Q: The target is a 3-hydroxylacyl-ACP dehydratase from Gammaproteobacteria, with this sequence: MLKHNEICNLIPHTGDMCLLDTVESWDAKKIVCLSNTHKKKNHPLRNSKGLPMLSLMEYGAQAMAVHGCLLADKEGLIMKEGYLAALRDIQITKGWLSDIESELKISAERIYAEKGNMIYTINVYARGKKLISGRATVISRFINRETIS

The starting antibody Fv, numbered sequentially along each chain, is: VH: EVQLQESGPSLVKPSQTLSLTCSVTGDSVTNRSLSWIRKFPGNKLEYMGYILRAGIVFYHPSLKSRISITRDTSKNQYYLQLNSVTTEDTATYYCASASLDVWGAGTTVTVSS VL: DIVLTQSPATLSVTPGDSVSLSCRASQSVDNELHWYQQKSHESPRLLIKYASTLMSGIPSRFSGSGSGTDFTLSINSVETEDFGMYFCQQDFSPPQTFGGGTKLEIK

Co-folded model of the target and the binder:
Amino acid sequence: MLKHNEICNLIPHTGDMCLLDTVESWDAKKIVCLSNTHKKKNHPLRNSKGLPMLSLMEYGAQAMAVHGCLLADKEGLIMKEGYLAALRDIQITKGWLSDIESELKISAERIYAEKGNMIYTINVYARGKKLISGRATVISRFINRETIS
Amino acid sequence: EVQLQESGPSLVKPSQTLSLTCSVTGDSVTNRSLSWIRKFPGNKLEYMGYILRAGIVFYHPSLKSRISITRDTSKNQYYLQLNSVTTEDTATYYCASASLDVWGAGTTVTVSS
Amino acid sequence: DIVLTQSPATLSVTPGDSVSLSCRASQSVDNELHWYQQKSHESPRLLIKYASTLMSGIPSRFSGSGSGTDFTLSINSVETEDFGMYFCQQDFSPPQTFGGGTKLEIK
């Protein structure tokens, strides 16, 4: 089980933009993370009306980035940079994420990966109820550890 | 090319701590990911755990209460500690790259009174 | 834990024979199944990665196939240097596990 500081050291997101609290479980295909950071009043994705439910796709994107780093380490690769390139098939619960008081469970399952281009199905739950589902594409640049030195 | 070599005692008494070192040589990057594997008498292999480049460690659940994997990045050395050993811990111990494509030569440890 | 069951436990053959070694997983491991050879007094050697990808320097008489739960390592025309232990290993789901091994021995 990875903890918040370990997660933040794996991905480029730092400080308040590192949104995941723990990795509950993972395998070669799927990662499950937990978070309570949506409850923070200084959340970086908050706007004047609250924290939009669509912010959960960023939670998903970070989960898939963590998963990509864990898998890349097996291959001797290092993730240098990554960004969310596309969101598709989004189904979202009405309301504001800032109004959700229970812990978030973020599930990301990889359905495609080719040379830093990854597509995942993302589902986020609170207390067993699905808040958002969709597909996310992350484009990452990996470099061989041998070429870094 | 990367080379791995295990070292440590060949005999450990029951209830003691087994401590092994894996030395990494050959023009490689420091802070590499590294795995520990053991082979029991009878040719059964067990993946014990690994340490990631970032220092995060994963252990086999059956060993979690008594295993520790650490490293010293200045020496390019990796360490295995296994507490409270029994005769069932008698095995040949290997360090290997995380992808298991490079293995050390192995070191045989006997746990006996 | 994902259990990998290898069969047969021992395979006795004459050099020149073609053989197949089986590895069955207790649940799907997709293609995250790898094959190793270990000869007497040697460390394990990675032969095949991701079920079917032959590692550099491994003779072309070795091949792997399968996905999901059923995997096969094939050796066309066994040579005398091929005798030893063969292990499958999965790294799909932690903890990583090995099969019990198949001993390939001279008849």
């Amino acid at each position: 089980m990875l903890k918040h500081n370990e997660i933040c050291n794996l991905i480029p997101h730092t400080g308040d933009m590192c949104l995941l609290d723990t990795v509950e479980s993972w395998d070669a295909k799927k990662i499950v993370c937990l978070s309570n950071t949506h409850k923070k009043k200084n959340h970086p994705l908050r706007n004047s009306k609250g924290l939009p439910m669509l912010s959960l796709m960023e939670y998903g994107a970070q989960a898939m980035a963590v998963h990509g780093c864990l898998l890349a380490d097996k291959e001797g690769l290092i993730m240098k940079e990554g960004y969310l390139a596309a969101l598709r098939d989004i189904q979202i619960t009405k309301g504001w994420l800032s109004d959700i008081e229970s812990e978030l469970k973020i599930s990301a399952e990889r359905i495609y990966a080719e040379k830093g281009n990854m597509i995942y199905t993302i589902n986020v739950y609170a207390r067993g109820k699905k808040l958002i589902s969709g597909r996310a594409t992350v484009i990452s640049r990996f470099i061989n550890r041998e070429t870094i030195s | 090319e990367v080379q791995l070599q295990e070292s440590g005692p060949s005999l450990v008494k029951p209830s003691q701590t087994l401590s092994l070192t894996c030395s990494v040589t050959g023009d490689s990057v420091t802070n590499r990911s590294l795995s520990w594997i053991r082979k029991f008498p009878g040719n059964k292999l067990e993946y014990m755990g690994y340490i990631l480049r970032a220092g995060i460690v994963f252990y086999h659940p059956s060993l979690k209460s008594r295993i520790s994997i650490t490293r010293d990045t200045s020496k390019n050395q990796y360490y295995l500690q296994l507490n409270s050993v029994t005769t069932e811990d008698t095995a040949t111990y290997y360090c290997a790259s995380a992808s298991l494509d490079v293995w050390g030569a192995g070191t045989t440890v006997t746990v006996s009174s | 834990d994902i259990v990998l069951t290898q069969s047969p436990a021992t395979l006795s053959v004459t050099p020149g024979d073609s053989v197949s070694l089986s590895c069955r997983a207790s649940q799907s491991v997709d293609n995250e199944l790898h094959w190793y050879q270990q000869k007497s007094h040697e460390s394990p050697r990675l032969l095949i990665k991701y079920a079917s990808t032959l590692m550099s320097g491994i003779p072309s008489r070795f091949s792997g196939s399968g996905s999901g739960t059923d995997f096969t390592l094939s050796i066309n025309s066994v040579e005398t240097e091929d005798f030893g232990m063969y292990f499958c290993q999965q790294d799909f789901s932690p903890p990583q596990t090995f099969g019990g091994g198949t001993k390939l021995e001279i008849k």

A: All structures and effects described here are computational predictions for the binding interface, not measurements.

Q: The first candidate is heavy-chain L52M/R53N/A54I with light-chain S93N. Heavy-chain L52 rests on target D73, R53 forms a salt bridge with D73 and lies against target I78 and R145, and A54 grazes target L10. Light-chain S93 grazes target D27. Is predicted binding tighter or looser?

A: Neither, really, so the starting design remains the baseline. Heavy-chain M52 and I54 both pack against target L10, and light-chain N93 against target D27, but heavy-chain N53 gives up the salt bridge. The gains and losses may cancel.

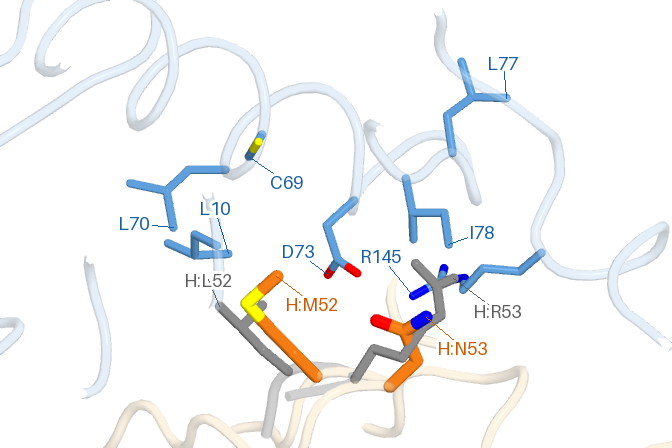
Heavy-chain R53N/L52M near target L10, D73, I78 and R145, with old side chains gray, new ones orange and target residues blue. In every panel, a dashed line is a polar contact in that particular model; the text follows the consensus of the predictions, so the two can differ.

Q: Next is heavy-chain R53Q/S99G with light-chain Y50V/S93T. Heavy-chain R53 pairs with target D73, and light-chain Y50 hydrogen-bonds to target E75 and rests against it. The heavy-chain and light-chain serines skim target K74 and D27, respectively. Is this tolerated without loss of predicted affinity?

A: No, much is lost, and no reliable binding arrangement emerges. Removing partners for two target acids at once could explain it, though no single change can be blamed.

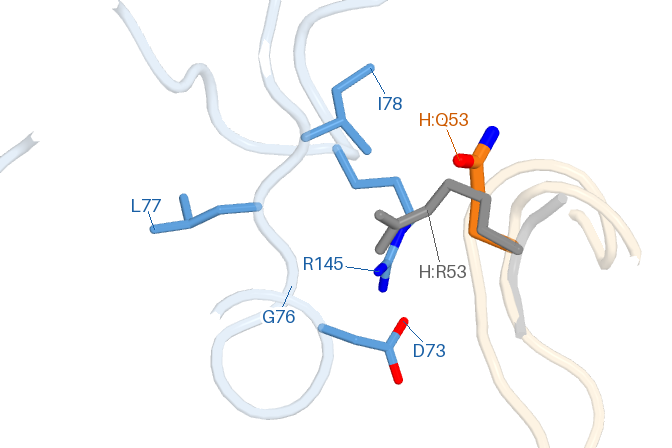
Heavy-chain R53Q beside target D73, I78 and R145.

Q: Consider heavy-chain L52I/F58L with light-chain D30S/F92W. Heavy-chain L52 contacts target D73, and F58 covers target L2 and L70. Light-chain D30 brushes target K29, while F92 lies along target D27, A28 and K29, with a backbone hydrogen bond to A28. Is this modelled as a stronger or weaker binder?

A: A far weaker one, whose placement on the target is uncertain. Shrinking one phenylalanine and enlarging the other may spoil the fit on two surfaces.

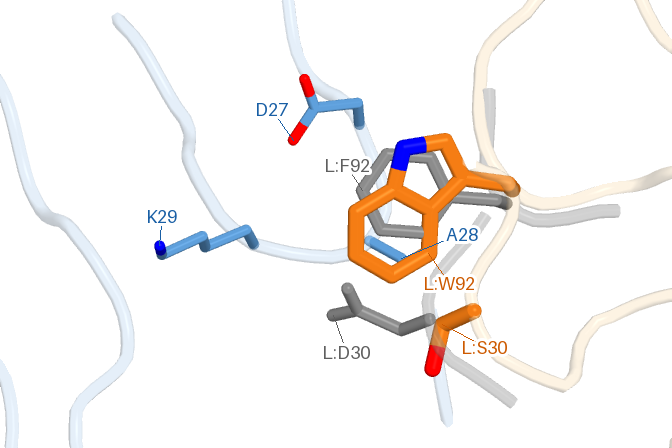
Light-chain F92W/D30S with target D27, A28 and K29.

Q: Light-chain D30, in CDR-L1, only skims target K29. Should we expect tighter or looser binding after D30Y?

A: About the same, and the baseline stays. The tyrosine packs against target K29, and heavy-chain R32 settles against target R145. A ring can lie along a lysine's hydrocarbon stem, but that may only make up for removing a negative charge near it.

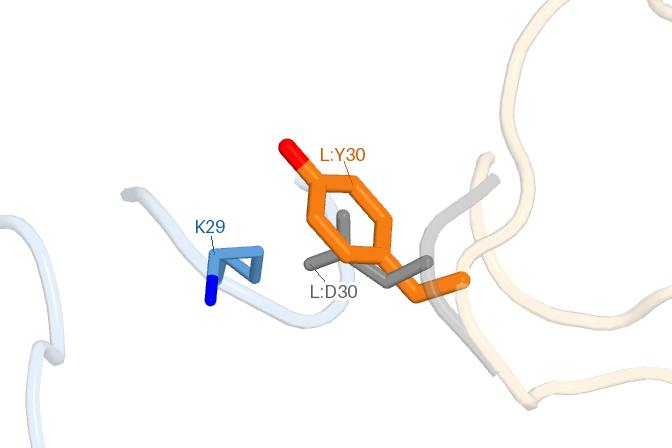
Light-chain D30Y next to target K29.

Q: Take heavy-chain T30E/S33K with light-chain F92I/P94Y. Heavy-chain T30 has no lasting contact, and S33 hydrogen-bonds to target D73. Light-chain F92 spans target D27 to K29, and P94 sits on D27. Does predicted affinity hold up?

A: No, it falls sharply, and the complex cannot be modelled with confidence. Lysine may be too long for the serine's place, or replacing the ring and the rigid proline may reshape CDR-L3.

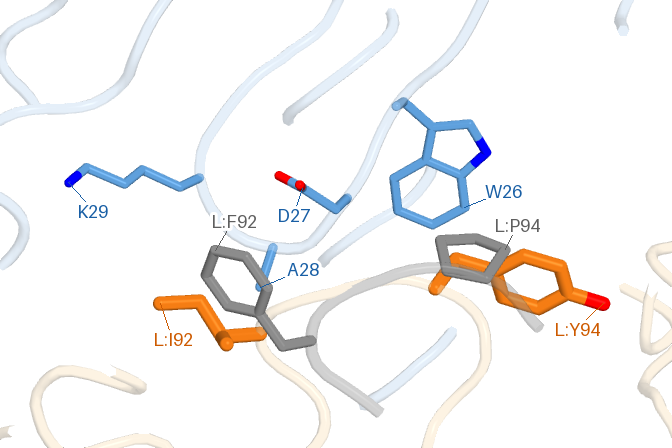
Light-chain F92I/P94Y beside target W26, D27, A28 and K29.

Q: Heavy-chain T30, in CDR-H1, makes no consistent contact with the target. Which better describes T30A in the predictions, a stronger binder or a weaker one?

A: Neither; it binds equivalently and is not kept. Alanine makes no consistent contact either, so this side chain probably contributes little.

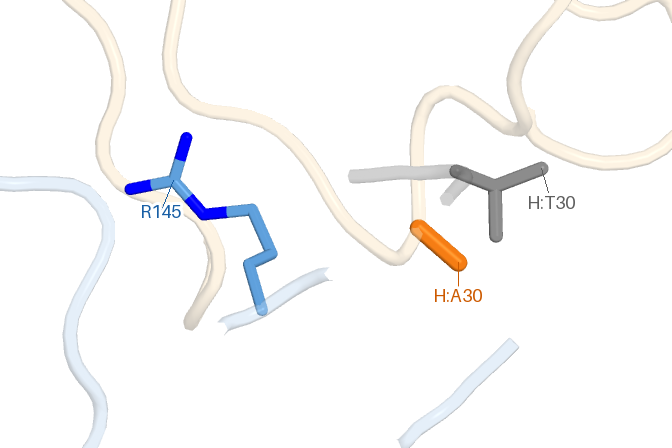
Heavy-chain T30A, shown with target R145.

Q: Now heavy-chain S33H/A54M/I56L with light-chain Y50V. Heavy-chain S33 hydrogen-bonds to target D73, A54 grazes target L10, and I56 nestles against target L2, E6 and L10. Light-chain Y50 engages target E75. Tighter or looser, as computed?

A: Much looser, with no dependable bound structure. Histidine may crowd target D73, and valine cannot hydrogen-bond to target E75 through its side chain. Both recall earlier unsuccessful combinations, but neither is tested alone.

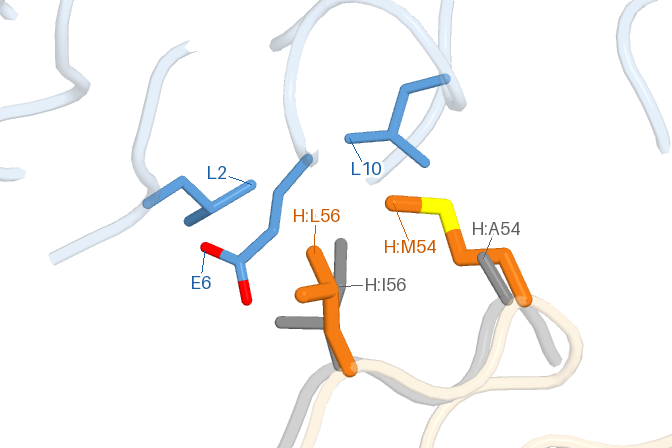
Heavy-chain I56L/A54M overlaid on the baseline structure, near target L2, E6 and L10.

Q: Heavy-chain S99, in CDR-H3, lightly touches target K74. Is S99Y tolerated without loss of modelled affinity?

A: No, affinity is lost, and the binding arrangement becomes uncertain. There are no trustworthy contacts to explain why, though a large ring may not fit here.

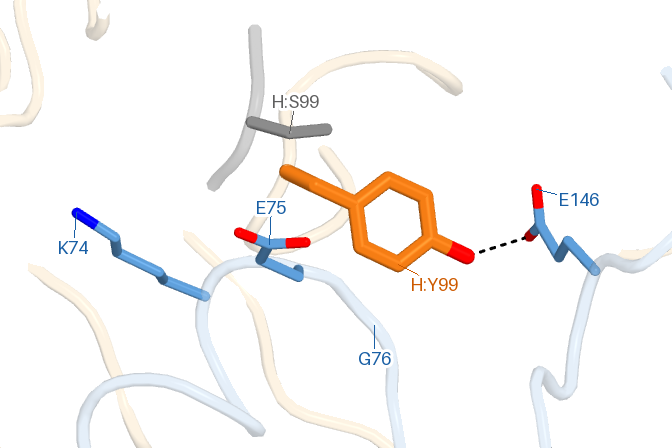
Heavy-chain S99Y near target K74, E75, G76 and E146.

Q: Its neighbor, heavy-chain A98, has no steady contact with the target. Is A98R expected to be a stronger binder or a weaker one?

A: A much stronger one, and it becomes the baseline. The arginine packs against target D73 and K74 and forms a salt bridge with D73. Its length apparently spans a gap that alanine leaves open, delivering a positive charge to the acid.

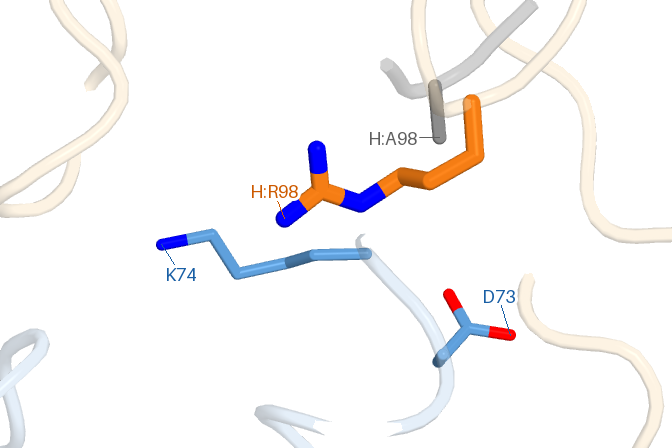
Heavy-chain A98R with target D73 and K74.

Q: With heavy-chain R98 in place, L52 in CDR-H2 still rests on target D73. Is predicted binding tighter or looser after L52M alone?

A: Tighter, so it is carried forward. Methionine keeps the contact with target D73 and adds target L70, although heavy-chain N31 loses a backbone hydrogen bond to target R145. The longer, flexible side chain probably reaches hydrophobic surface that leucine misses. The first candidate includes this change without a net gain, but alongside other changes and without heavy-chain R98.

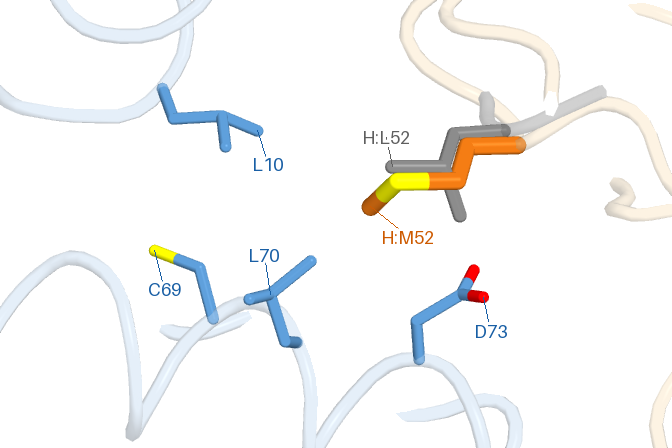
Heavy-chain L52M among target L10, C69, L70 and D73.

Q: Next comes heavy-chain R32N/Y50S/M52F/S99I. M52 lies against target L70 and D73. The others make glancing contacts: R32 with target E146, Y50 with target W26 and D73, and S99 with target K74. Is predicted affinity preserved?

A: No, it drops steeply. Heavy-chain N32 hydrogen-bonds to target R145, F52 keeps the methionine's partners, I99 packs against target K74, and S50 loses touch with the target. These contacts do not explain so large a loss. Removing the heavy-chain Y50 ring may leave a cavity, or phenylalanine may be too rigid.

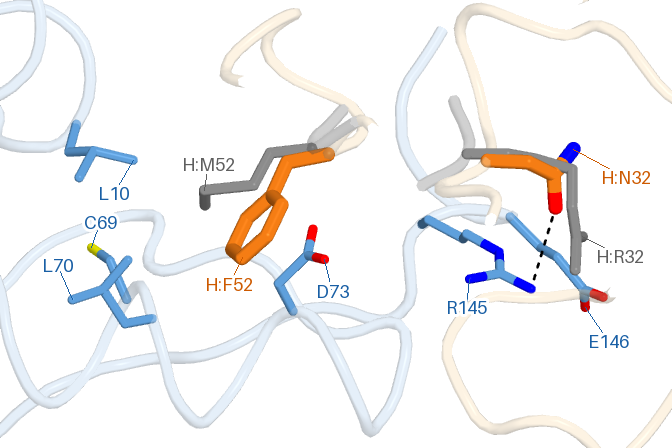
Heavy-chain M52F/R32N with target L70, D73, R145 and E146.

Q: In the current baseline, heavy-chain R53 leans on target I78 and no longer pairs with target D73. Is R53N modelled as stronger or weaker?

A: Neither; it binds about equally and is not adopted. Asparagine lies against target R145 instead. With heavy-chain R98 serving target D73, a positive charge here seems dispensable.

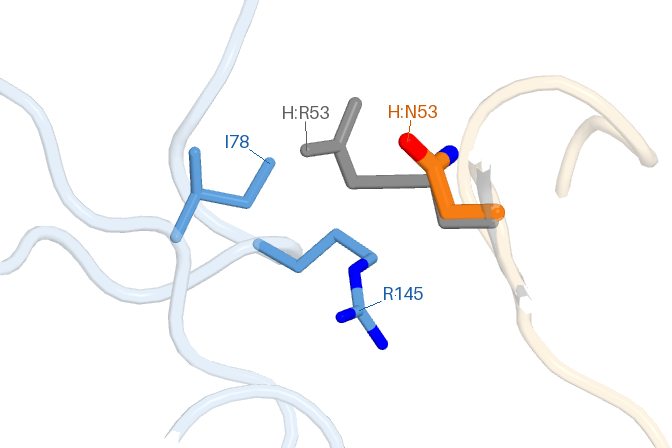
Heavy-chain R53N near target I78 and R145.

Q: What about heavy-chain N31W with light-chain E32Y/D91E/F92M? Heavy-chain N31 brushes target R145. Light-chain E32 touches target A28 and forms a salt bridge with target K74, D91 contacts K74 with a backbone hydrogen bond, and F92 covers target D27 to K29. Tighter or looser in the predictions?

A: Neither, really, and the baseline stands. Light-chain Y32 packs against target A28 and K29, E91 supplies the salt bridge to target K74, and M92 keeps the backbone bond to A28. Light-chain Y50 shifts from target E75 to K74, while heavy-chain W31 only skims target E146 and T147. Target K74 still has an acidic partner, which may be why the exchange is tolerated.

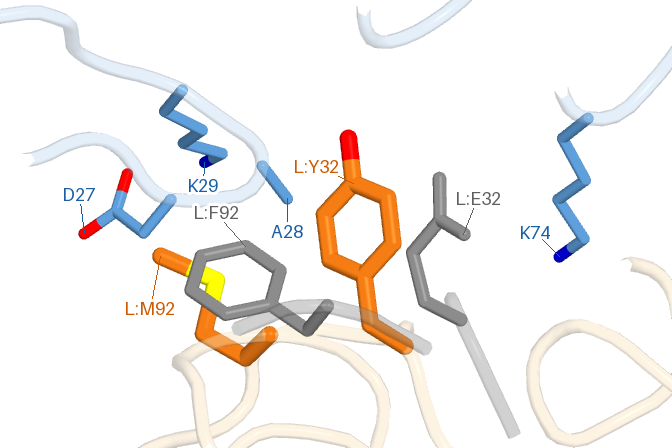
Light-chain F92M/E32Y with target D27, A28, K29 and K74.

Q: Take heavy-chain S99T with light-chain D30Y/Y50K/P95H. Heavy-chain S99 grazes target K74. Light-chain D30 now rests on target K29, Y50 hydrogen-bonds to target E75, and P95 has no regular contact. Is this tolerated without loss of computed affinity?

A: Yes, and affinity even improves, so all four join the baseline. Light-chain K50 forms a salt bridge with target E75, despite lying near the positive target K74, and heavy-chain T99 packs against E75. Light-chain Y30 stays on target K29, H95 makes no regular contact, and D91 gains a salt bridge to target K74. Better charge pairing is a plausible cause, but the credit belongs to the group.

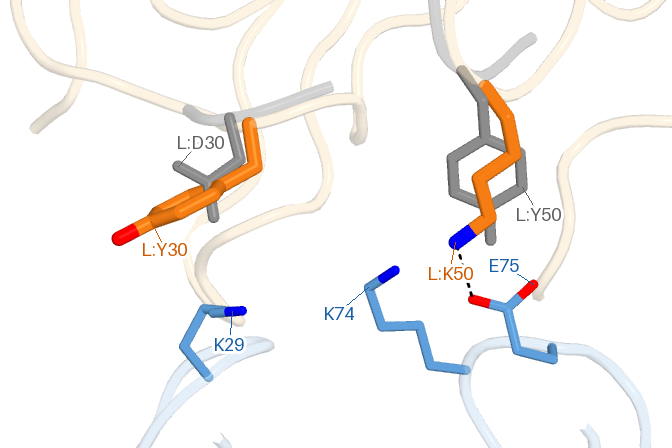
Light-chain Y50K/D30Y beside target K29, K74 and E75.

Q: Light-chain E32 touches target A28 and pairs with target K74, but also sits near the like charge of target E75. Is E32R predicted to be a stronger binder or a weaker one?

A: A far weaker one, so glutamate stays. Arginine keeps the target A28 contact and forms a salt bridge with target E75, but both light-chain salt bridges to target K74, from E32 and D91, disappear. Neutral tyrosine is tolerated here when accompanied by light-chain E91, so the likely problem is adding positive charge while leaving target K74 without a salt bridge.

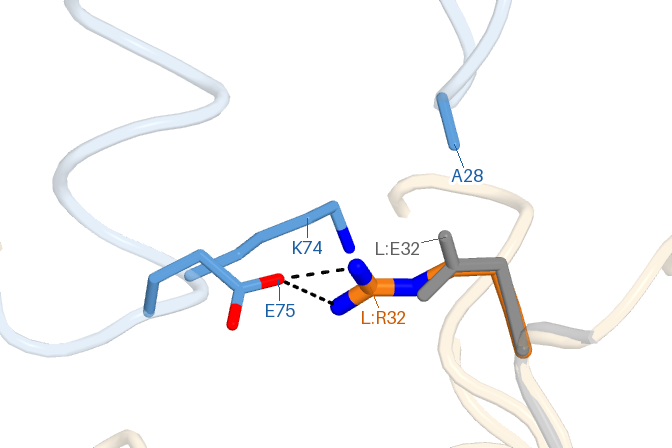
Light-chain E32R with target A28, K74 and E75.

Q: Which design comes out best overall?

A: The one with heavy-chain L52M/A98R/S99T and light-chain D30Y/Y50K/P95H. Its interface is modelled with confidence, and it is predicted to bind far better than the start: VH: EVQLQESGPSLVKPSQTLSLTCSVTGDSVTNRSLSWIRKFPGNKLEYMGYIMRAGIVFYHPSLKSRISITRDTSKNQYYLQLNSVTTEDTATYYCASRTLDVWGAGTTVTVSS VL: DIVLTQSPATLSVTPGDSVSLSCRASQSVYNELHWYQQKSHESPRLLIKKASTLMSGIPSRFSGSGSGTDFTLSINSVETEDFGMYFCQQDFSPHQTFGGGTKLEIK

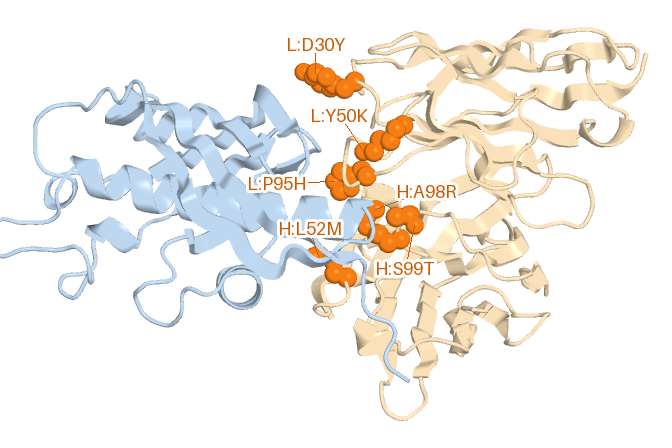
The final complex, with the target pale blue, the antibody pale orange and side chains that differ from the start as orange spheres.

Q: What does this target want from a binder?

A: The predictions favor matching the charges of target D73, K74 and E75. D73 suits a long, positive side chain at heavy-chain 98, with a small hydrogen-bonding one at 33. K74 suits an acid at light-chain 32 or 91, and the best design has both. E75 suits a hydrogen-bond donor at light-chain 50, lysine in the best design, with a modest side chain such as threonine at heavy-chain 99.

Around these, they favor hydrophobic packing: flexible heavy-chain M52 on target L70, I56 on target L2 and L10, and F58 on target L2 and W26. Light-chain P94 also meets W26, and F92 lies along target D27 to K29, bonded through its backbone to A28, though these contacts, like those of heavy-chain I56 and F58, are never tested singly. Heavy-chain 30 and 53 and light-chain 30 appear more forgiving.

The predictions disfavor arginine at light-chain 32 and tyrosine at heavy-chain 99. Less certainly, they also argue against bulk at heavy-chain 33 and valine at light-chain 50.